Substitutions in an antibody Fv against a DUF982 protein

The target was a DUF982 domain-containing protein from Rhizobiaceae.

Target sequence: MRNTSWEKPVHVTFGHLGTEYVKSPFEALALLTDRWPDMRGPEFVRARSACRAALDGRKSPEEARQQFEQAVSEARLYTH

Starting antibody Fv: VH: QVQLQQSGPRLVRPSQTLSLTCAISGDSIGSKFAIWSWIRQSPSRGLEWLGRTNLNSPPDNKYAVSVESRITVNPDTSRNQFTLQLNSVTPEDTALYYCARKLIGGDDNTGFSYWGQGTLVTVSS VL: QSALTQPASVSGSPGQSITISCTGTSSDIGGFSYVHWYQQHPDKAPKVLLYENSKRASGVSSRFSGSKSGNTASLTISGLQAEDQADYHCQSGAGGFTWVFGGGTKLTVL

Folding the sequences together gives this model.
């Protein structure tokens, strides 16, 4: 059984509400499905697709991680 | 058509283990975007999500804090089903227990869209 | 675990509009978590009514609408009908990749 976990988690910060440490494409899909800012731009769509593809074995976990980071940046869910 | 069929005892004594089974037809327990959950309902607390399993790699099991020390949810690929085990039950665990499926990452309905028929479990002496 | 807060009961007459509230915290509804609503008739499992705050499930009348602001989500039923008499539950994602339901609201149509 192949491990899809990321070696380095993605930090997702919800303003003053705290930080989630996203450790896999599955956890990323959970956030994209249930907990995301109202604006769902192109990087959101790409991240959802890439994370699904990683779970299917069609993309590497790292490719999905990079795409998810772009969605986090698009949504401004980082410290700064 | 996805169907979830529950089975298990309706009466459990305090301190024993409550065990329930949810058999799946029309879908596979190994579906990569499906989350398989147990949810219970009581008059005093309403609906209460207890925990989930799925067969992603690694498996993603999560449990509600209120029961996490006592609960196990196990998939069974050979029988296409999943189980709930809740240890050390008390009368507070008396409830109507449901299994349910939620999909993640799609464009479709992302709620808990398929539910079992419910199993009323009474915990009493 | 912290339940979302709903009124225990709401009532209305046929043809009226009613609103059911669902209030959480910054760790769920107030933290961008989407709210789903379920309708449950007696002796039946819940079924999805609205998902992702305001999207209607297949076959759900446009009389049902939803909104979310701050820590609070709302379900509004316009043109109330007898078959709307049911329990209504809200549900949200919560921190740590978990889920939480509200306590439920019994709607009575008088």
């Amino acid at each position: 059984m192949r491990n899809t976990s990321w070696e380095k988690p993605v930090h997702v910060t919800f303003g003053h509400l705290g930080t989630e440490y996203v450790k896999s494409p599955f956890e990323a899909l959970a956030l994209l499905t249930d907990r995301w800012p109202d604006m769902r731009g192109p990087e959101f769509v790409r991240a959802r697709s890439a994370c699904r593809a990683a779970l299917d074995g069609r993309k590497s976990p790292e490719e999905a991680r990079q795409q998810f980071e772009q969605a986090v940046s698009e949504a401004r869910l980082y410290t700064h | 058509q996805v169907q979830l069929q529950q089975s298990g005892p309706r009466l459990v004594r305090p301190s024993q283990t409550l065990s329930l089974t949810c058999a799946i037809s029309g879908d596979s327990i190994g579906s990569k975007f499906a989350i398989w959950s147990w949810i219970r309902q009581s008059p005093s607390r309403g609906l209460e999500w207890l925990g989930r399993t799925n067969l992603n790699s690694p498996p993603d099991n999560k449990y509600a804090v209120s029961v996490e020390s006592r609960i196990t949810v196990n998939p069974d690929t050979s029988r296409n089903q999943f189980t709930l085990q809740l240890n050390s039950v008390t009368p507070e665990d008396t409830a109507l227990y449901y299994c349910a499926r939620k999909l993640i990452g799609g464009d479709d309905n992302t709620g808990f869209s398929y539910w079992g028929q419910g199993t009323l479990v009474t915990v009493s002496s | 675990q912290s339940a979302l807060t709903q009124p225990a009961s709401v009532s209305g007459s046929p043809g009226q509009s009613i609103t059911i509230s669902c209030t959480g915290t910054s760790s769920d509804i107030g933290g961008f978590s989407y709210v789903h609503w379920y309708q449950q008739h007696p002796d039946k499992a819940p079924k999805v009514l609205l998902y992702e705050n305001s999207k209607r499930a297949s076959g759900v009348s446009s009389r049902f609408s939803g909104s979310k602001s701050g820590n609070t989500a709302s379900l509004t039923i316009s043109g109330l009908q007898a078959e709307d008499q049911a329990d209504y539950h809200c549900q949200s994602g919560a921190g740590g990749f978990t889920w939480v339901f509200g306590g439920g609201t019994k709607l009575t149509v008088l």

All structures and effects described here were predicted by computation, and none was measured experimentally.

The first step, H:T110L + L:E52V, left the modelled interaction about the same (H: and L: mark the sequentially numbered heavy and light chains; target residues have no prefix). H:T110 had rested against T33, and L:E52 had formed a salt bridge with R40. The hydrophobic replacements gave up both interactions, suggesting that neither was essential. The starting design remained the parent sequence, the best so far, which changed only when a step improved on it.

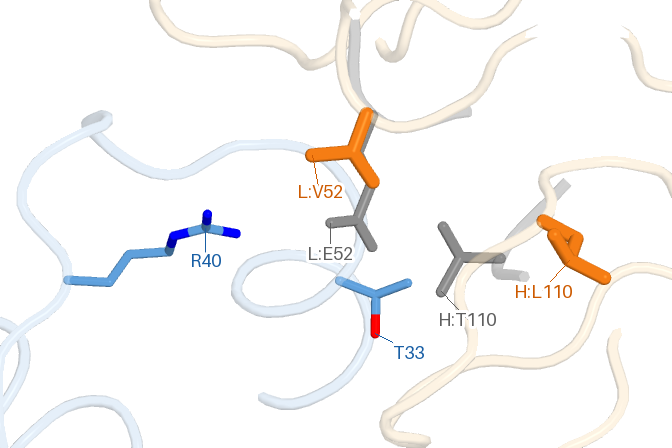
H:T110L + L:E52V near T33 and R40, with old side chains gray, new ones orange and target residues blue. The close-ups each come from a single predicted structure, whose polar contacts are dashed; the discussion ignores those that don't recur across predictions.

With L:S27G + L:S33I, the modelled interaction became weaker. Both serines had only grazed the target around R35. The isoleucine lay against R35, W36 and P37, but L:F32 lost F14 and H:I104 lost T33. A branched side chain here may have disturbed neighboring packing, although the glycine could also have been responsible.

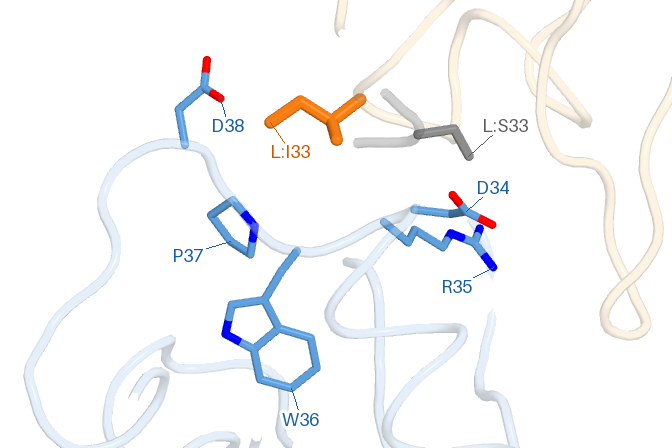
L:S33I beside R35, W36 and P37.

H:R52L + H:N54V made little difference to the modelled interaction. Neither residue at H:52 engaged the target consistently, and valine at H:54 met the F26 ring as asparagine had. That contact apparently did not require an amide.

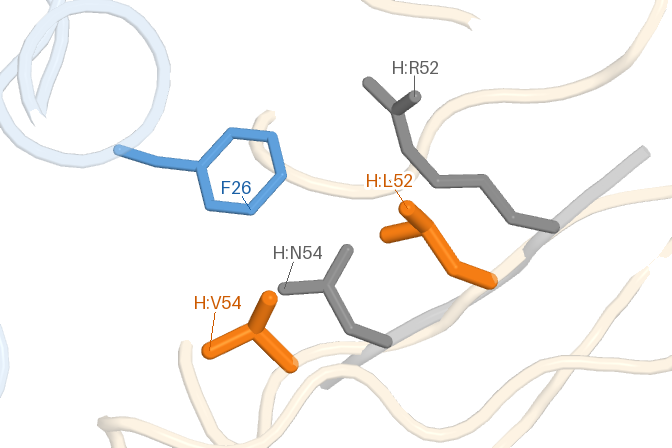
H:R52L + H:N54V with target F26.

L:F32E + L:F97K weakened the modelled interaction. The glutamate kept the backbone hydrogen bond to W36, but lost the ring's packing against F14 and W36 and brought a negative charge near D38. The lysine gained a salt bridge to E27 while losing L31. Either exchange of nonpolar contact for charge could have accounted for the decline.

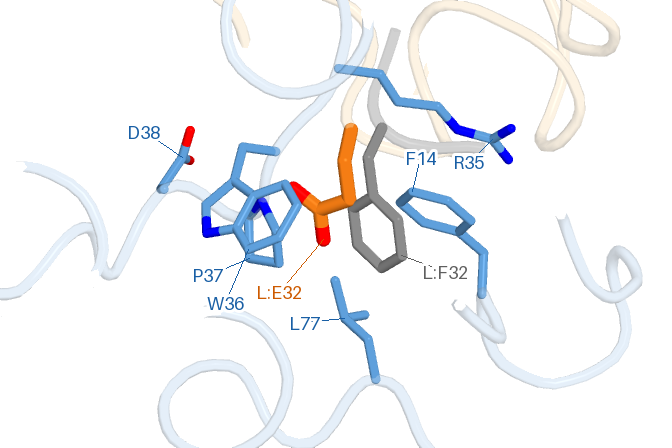
L:F32E among F14, W36, P37 and D38.

After L:F32G + L:W99T, the modelled interaction was essentially unchanged. Glycine removed the ring that had lain against F14, W36 and P37, and threonine dropped the tryptophan's hydrogen bond to D34. Elsewhere, H:K62 paired with E27 and H:I104 reached A30. The substitutions might both have been harmless, or their effects might have cancelled.

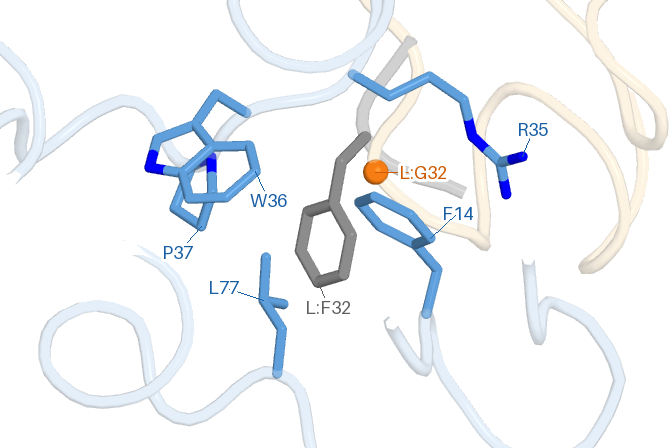
L:F32G opposite F14, W36 and P37.

H:N56L + L:G93Q made the modelled interaction stronger, and both entered the parent sequence. The leucine retained asparagine's contact with F26 and extended to M1 and N3 at the target's N terminus. Where glycine had made no lasting contact, glutamine hydrogen-bonded to the A30 backbone and lay against D34 and R35. Each plausibly filled unused space, so neither could be credited alone.

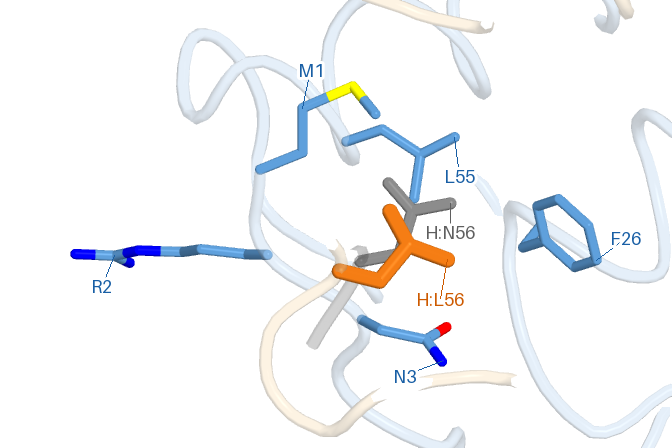
H:N56L with M1, N3 and F26.

With H:I29S + H:D108S, the modelled interaction grew stronger, and the pair was carried forward. Neither position had a persistent target contact before or after. Packing against F26 shifted from H:R52 and H:L56 to H:N54, but the contacts did not explain the gain.

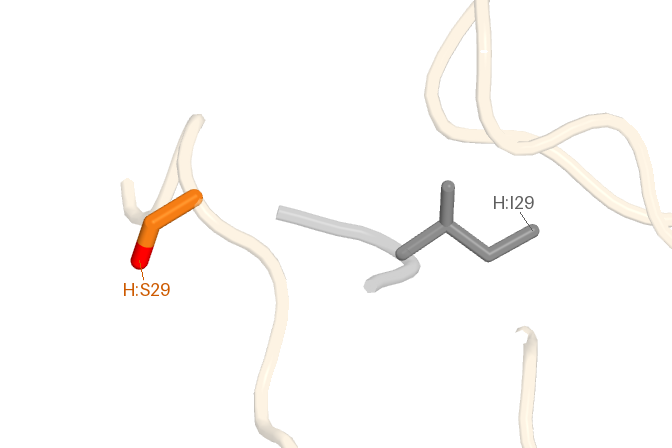
H:I29S, with the old binder superimposed on the new pose and no target residue near enough to draw.

H:I104P + L:S26G gave a weaker modelled interaction. The isoleucine had spanned F26, L29 and T33 along a target helix. Proline kept L29 and T33 and added a backbone hydrogen bond to R52, but no longer reached F26. Since L:26 remained peripheral, the shorter, more rigid proline was the likelier cause, though it was not tested alone.

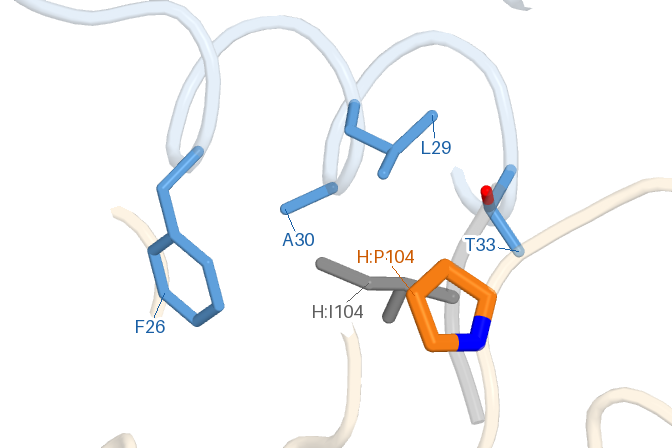
H:I104P against F26, L29, A30 and T33.

L:S26Y + L:F97M left the modelled interaction roughly level and was not retained. The tyrosine added contacts with target residues H16 and L17, while methionine preserved the phenylalanine's contacts with E27 and L31 but lost V22. A flexible nonpolar residue thus seemed acceptable at L:97, at least alongside the tyrosine.

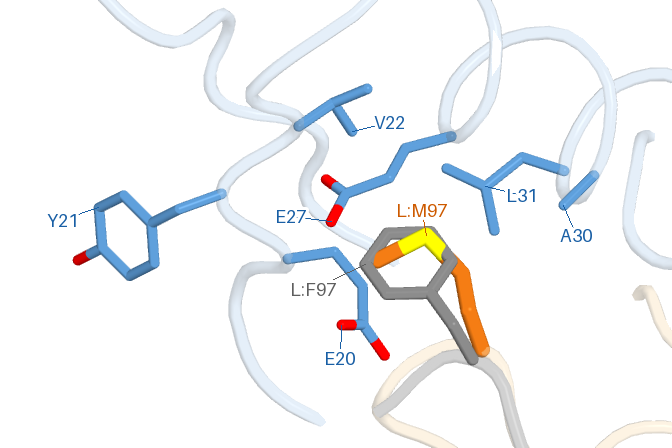
L:F97M near V22, E27 and L31.

The single substitution H:S57G weakened the modelled interaction. The serine's backbone had hydrogen-bonded to the backbones of M1 and N3, whereas glycine merely brushed R2. Neighboring H:L56 also lost M1 and N3. Glycine can make the same backbone bonds, so its greater freedom probably let the loop leave the shape that held the target's N terminus.

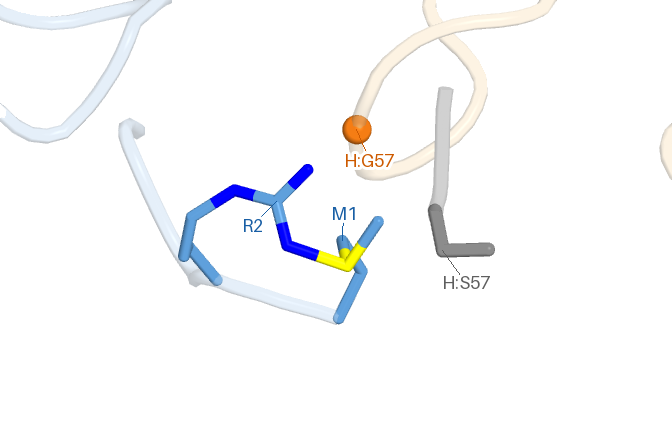
H:S57G beside M1 and R2.

Under H:S57D + H:G105E, the modelled interaction became weaker. Aspartate preserved the backbone bonds to M1 and N3. Glutamate formed salt bridges with R48 and R52, but gave up glycine's backbone hydrogen bonds to T33 and R52. Burying charge costs hydration, and the new ion pairs may not have repaid those losses; a penalty from the aspartate also remained possible.

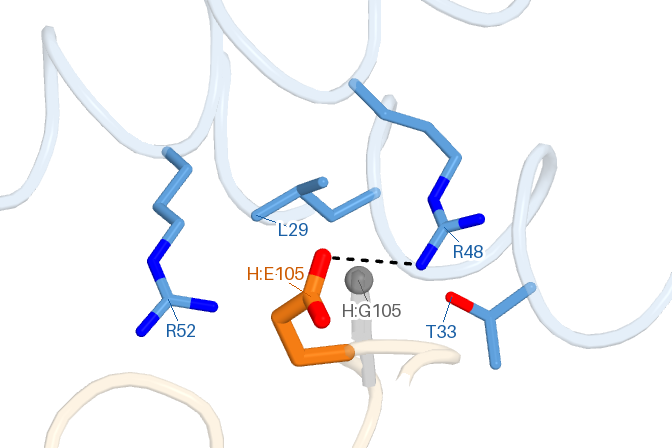
H:G105E with T33, R48 and R52.

L:S33G had no appreciable effect on the modelled interaction, and the parent sequence kept serine. Both residues only skimmed D34 and R35, so the hydroxyl appeared dispensable.

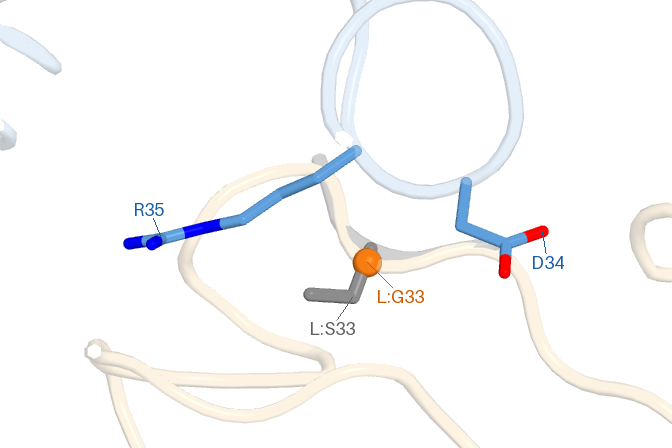
L:S33G next to D34 and R35.

On its own, L:W99T strengthened the modelled interaction and joined the parent sequence. The tryptophan's hydrogen bond to D34 disappeared, as did that of L:H36, and threonine made no lasting contact. However, L:F97 gained A30 and H:F33 gained L29, so removing the bulky indole may have let other residues settle against the helix. In hindsight, L:F32G might have masked this benefit earlier, although the parent sequence had since changed.

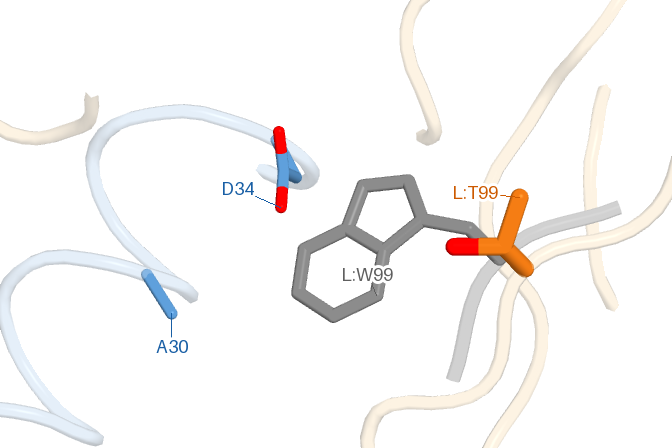
L:W99T near A30 and D34.

Following H:K32G + L:F32H, the modelled interaction stayed about the same, and neither was kept. Glycine lost the lysine's contact with M1 and its salt bridge to D56. Histidine lacked the backbone bond to W36 but still covered F14, W36 and P37 and added R35, suggesting that another flat ring could serve there.

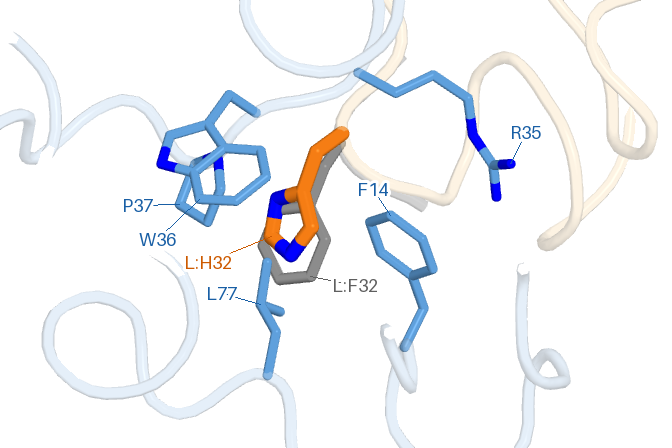
L:F32H among F14, R35, W36 and P37.

H:I104Y + L:F97R made the modelled interaction far weaker. Tyrosine kept the isoleucine's helix contacts and added a hydrogen bond to D34. Arginine traded packing against E27, A30 and L31 for salt bridges to E20 and E27, while those glutamates lost their bonds to L:G96 and H:K62, respectively. Together with the earlier lysine, this suggested that L:97 favored nonpolar contact over charge pairing, although crowding by the tyrosine could have contributed.

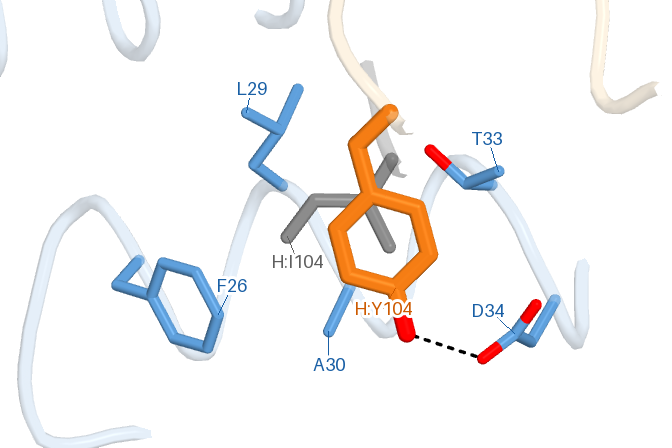
H:I104Y along F26, L29, A30, T33 and D34.

H:L56N + L:F32G produced a weaker modelled interaction. Restoring asparagine released M1 and N3, and the backbone bonds from H:S57 and H:P58 to N3 vanished too. Glycine again uncovered F14, W36 and P37. Both losses were plausible causes, and this step did not separate them.

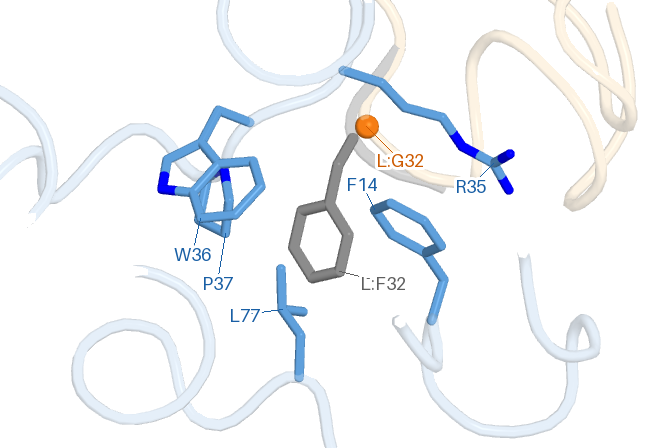
L:F32G facing F14, R35, W36 and P37.

The best design therefore carried H:I29S + H:N56L + H:D108S + L:G93Q + L:W99T. Its modelled interaction was far stronger than that of the starting design, and its interface was predicted with confidence.

Final sequence: VH: QVQLQQSGPRLVRPSQTLSLTCAISGDSSGSKFAIWSWIRQSPSRGLEWLGRTNLLSPPDNKYAVSVESRITVNPDTSRNQFTLQLNSVTPEDTALYYCARKLIGGDSNTGFSYWGQGTLVTVSS VL: QSALTQPASVSGSPGQSITISCTGTSSDIGGFSYVHWYQQHPDKAPKVLLYENSKRASGVSSRFSGSKSGNTASLTISGLQAEDQADYHCQSQAGGFTTVFGGGTKLTVL

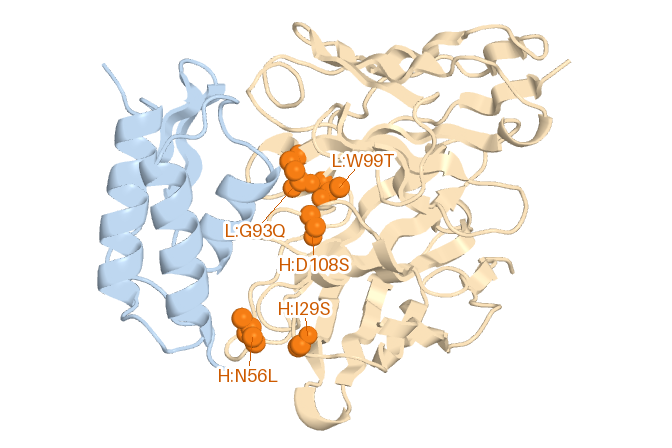
The final complex, with the target pale blue, the binder pale orange and side chains that differ from the start as orange spheres.

Overall, the predictions favored nonpolar cover for the target helix bearing F26, L29, A30 and L31, supplied by H:F33, H:I35, H:I104 and L:F97. A ring at L:32 covered F14, W36 and P37, though its contribution was never isolated. At the target's N terminus, they favored leucine at H:56, introduced together with glutamine at L:93 near D34, and serine over glycine at H:57. At L:99, the smaller threonine was preferred to tryptophan. Salt bridges from H:K102 to D34 and H:D107 to R48, and hydrogen bonds from L:Y34 to D34 and R40, were present but not probed by substitution.

The clearest thing to avoid was glycine at H:57. Paired substitutions also argued against positive charge at L:97, negative charge at L:32, bulk at L:33, proline or tyrosine at H:104, and glutamate in place of H:G105. New salt bridges that displaced existing packing or backbone hydrogen bonds repeatedly accompanied weaker predicted binding.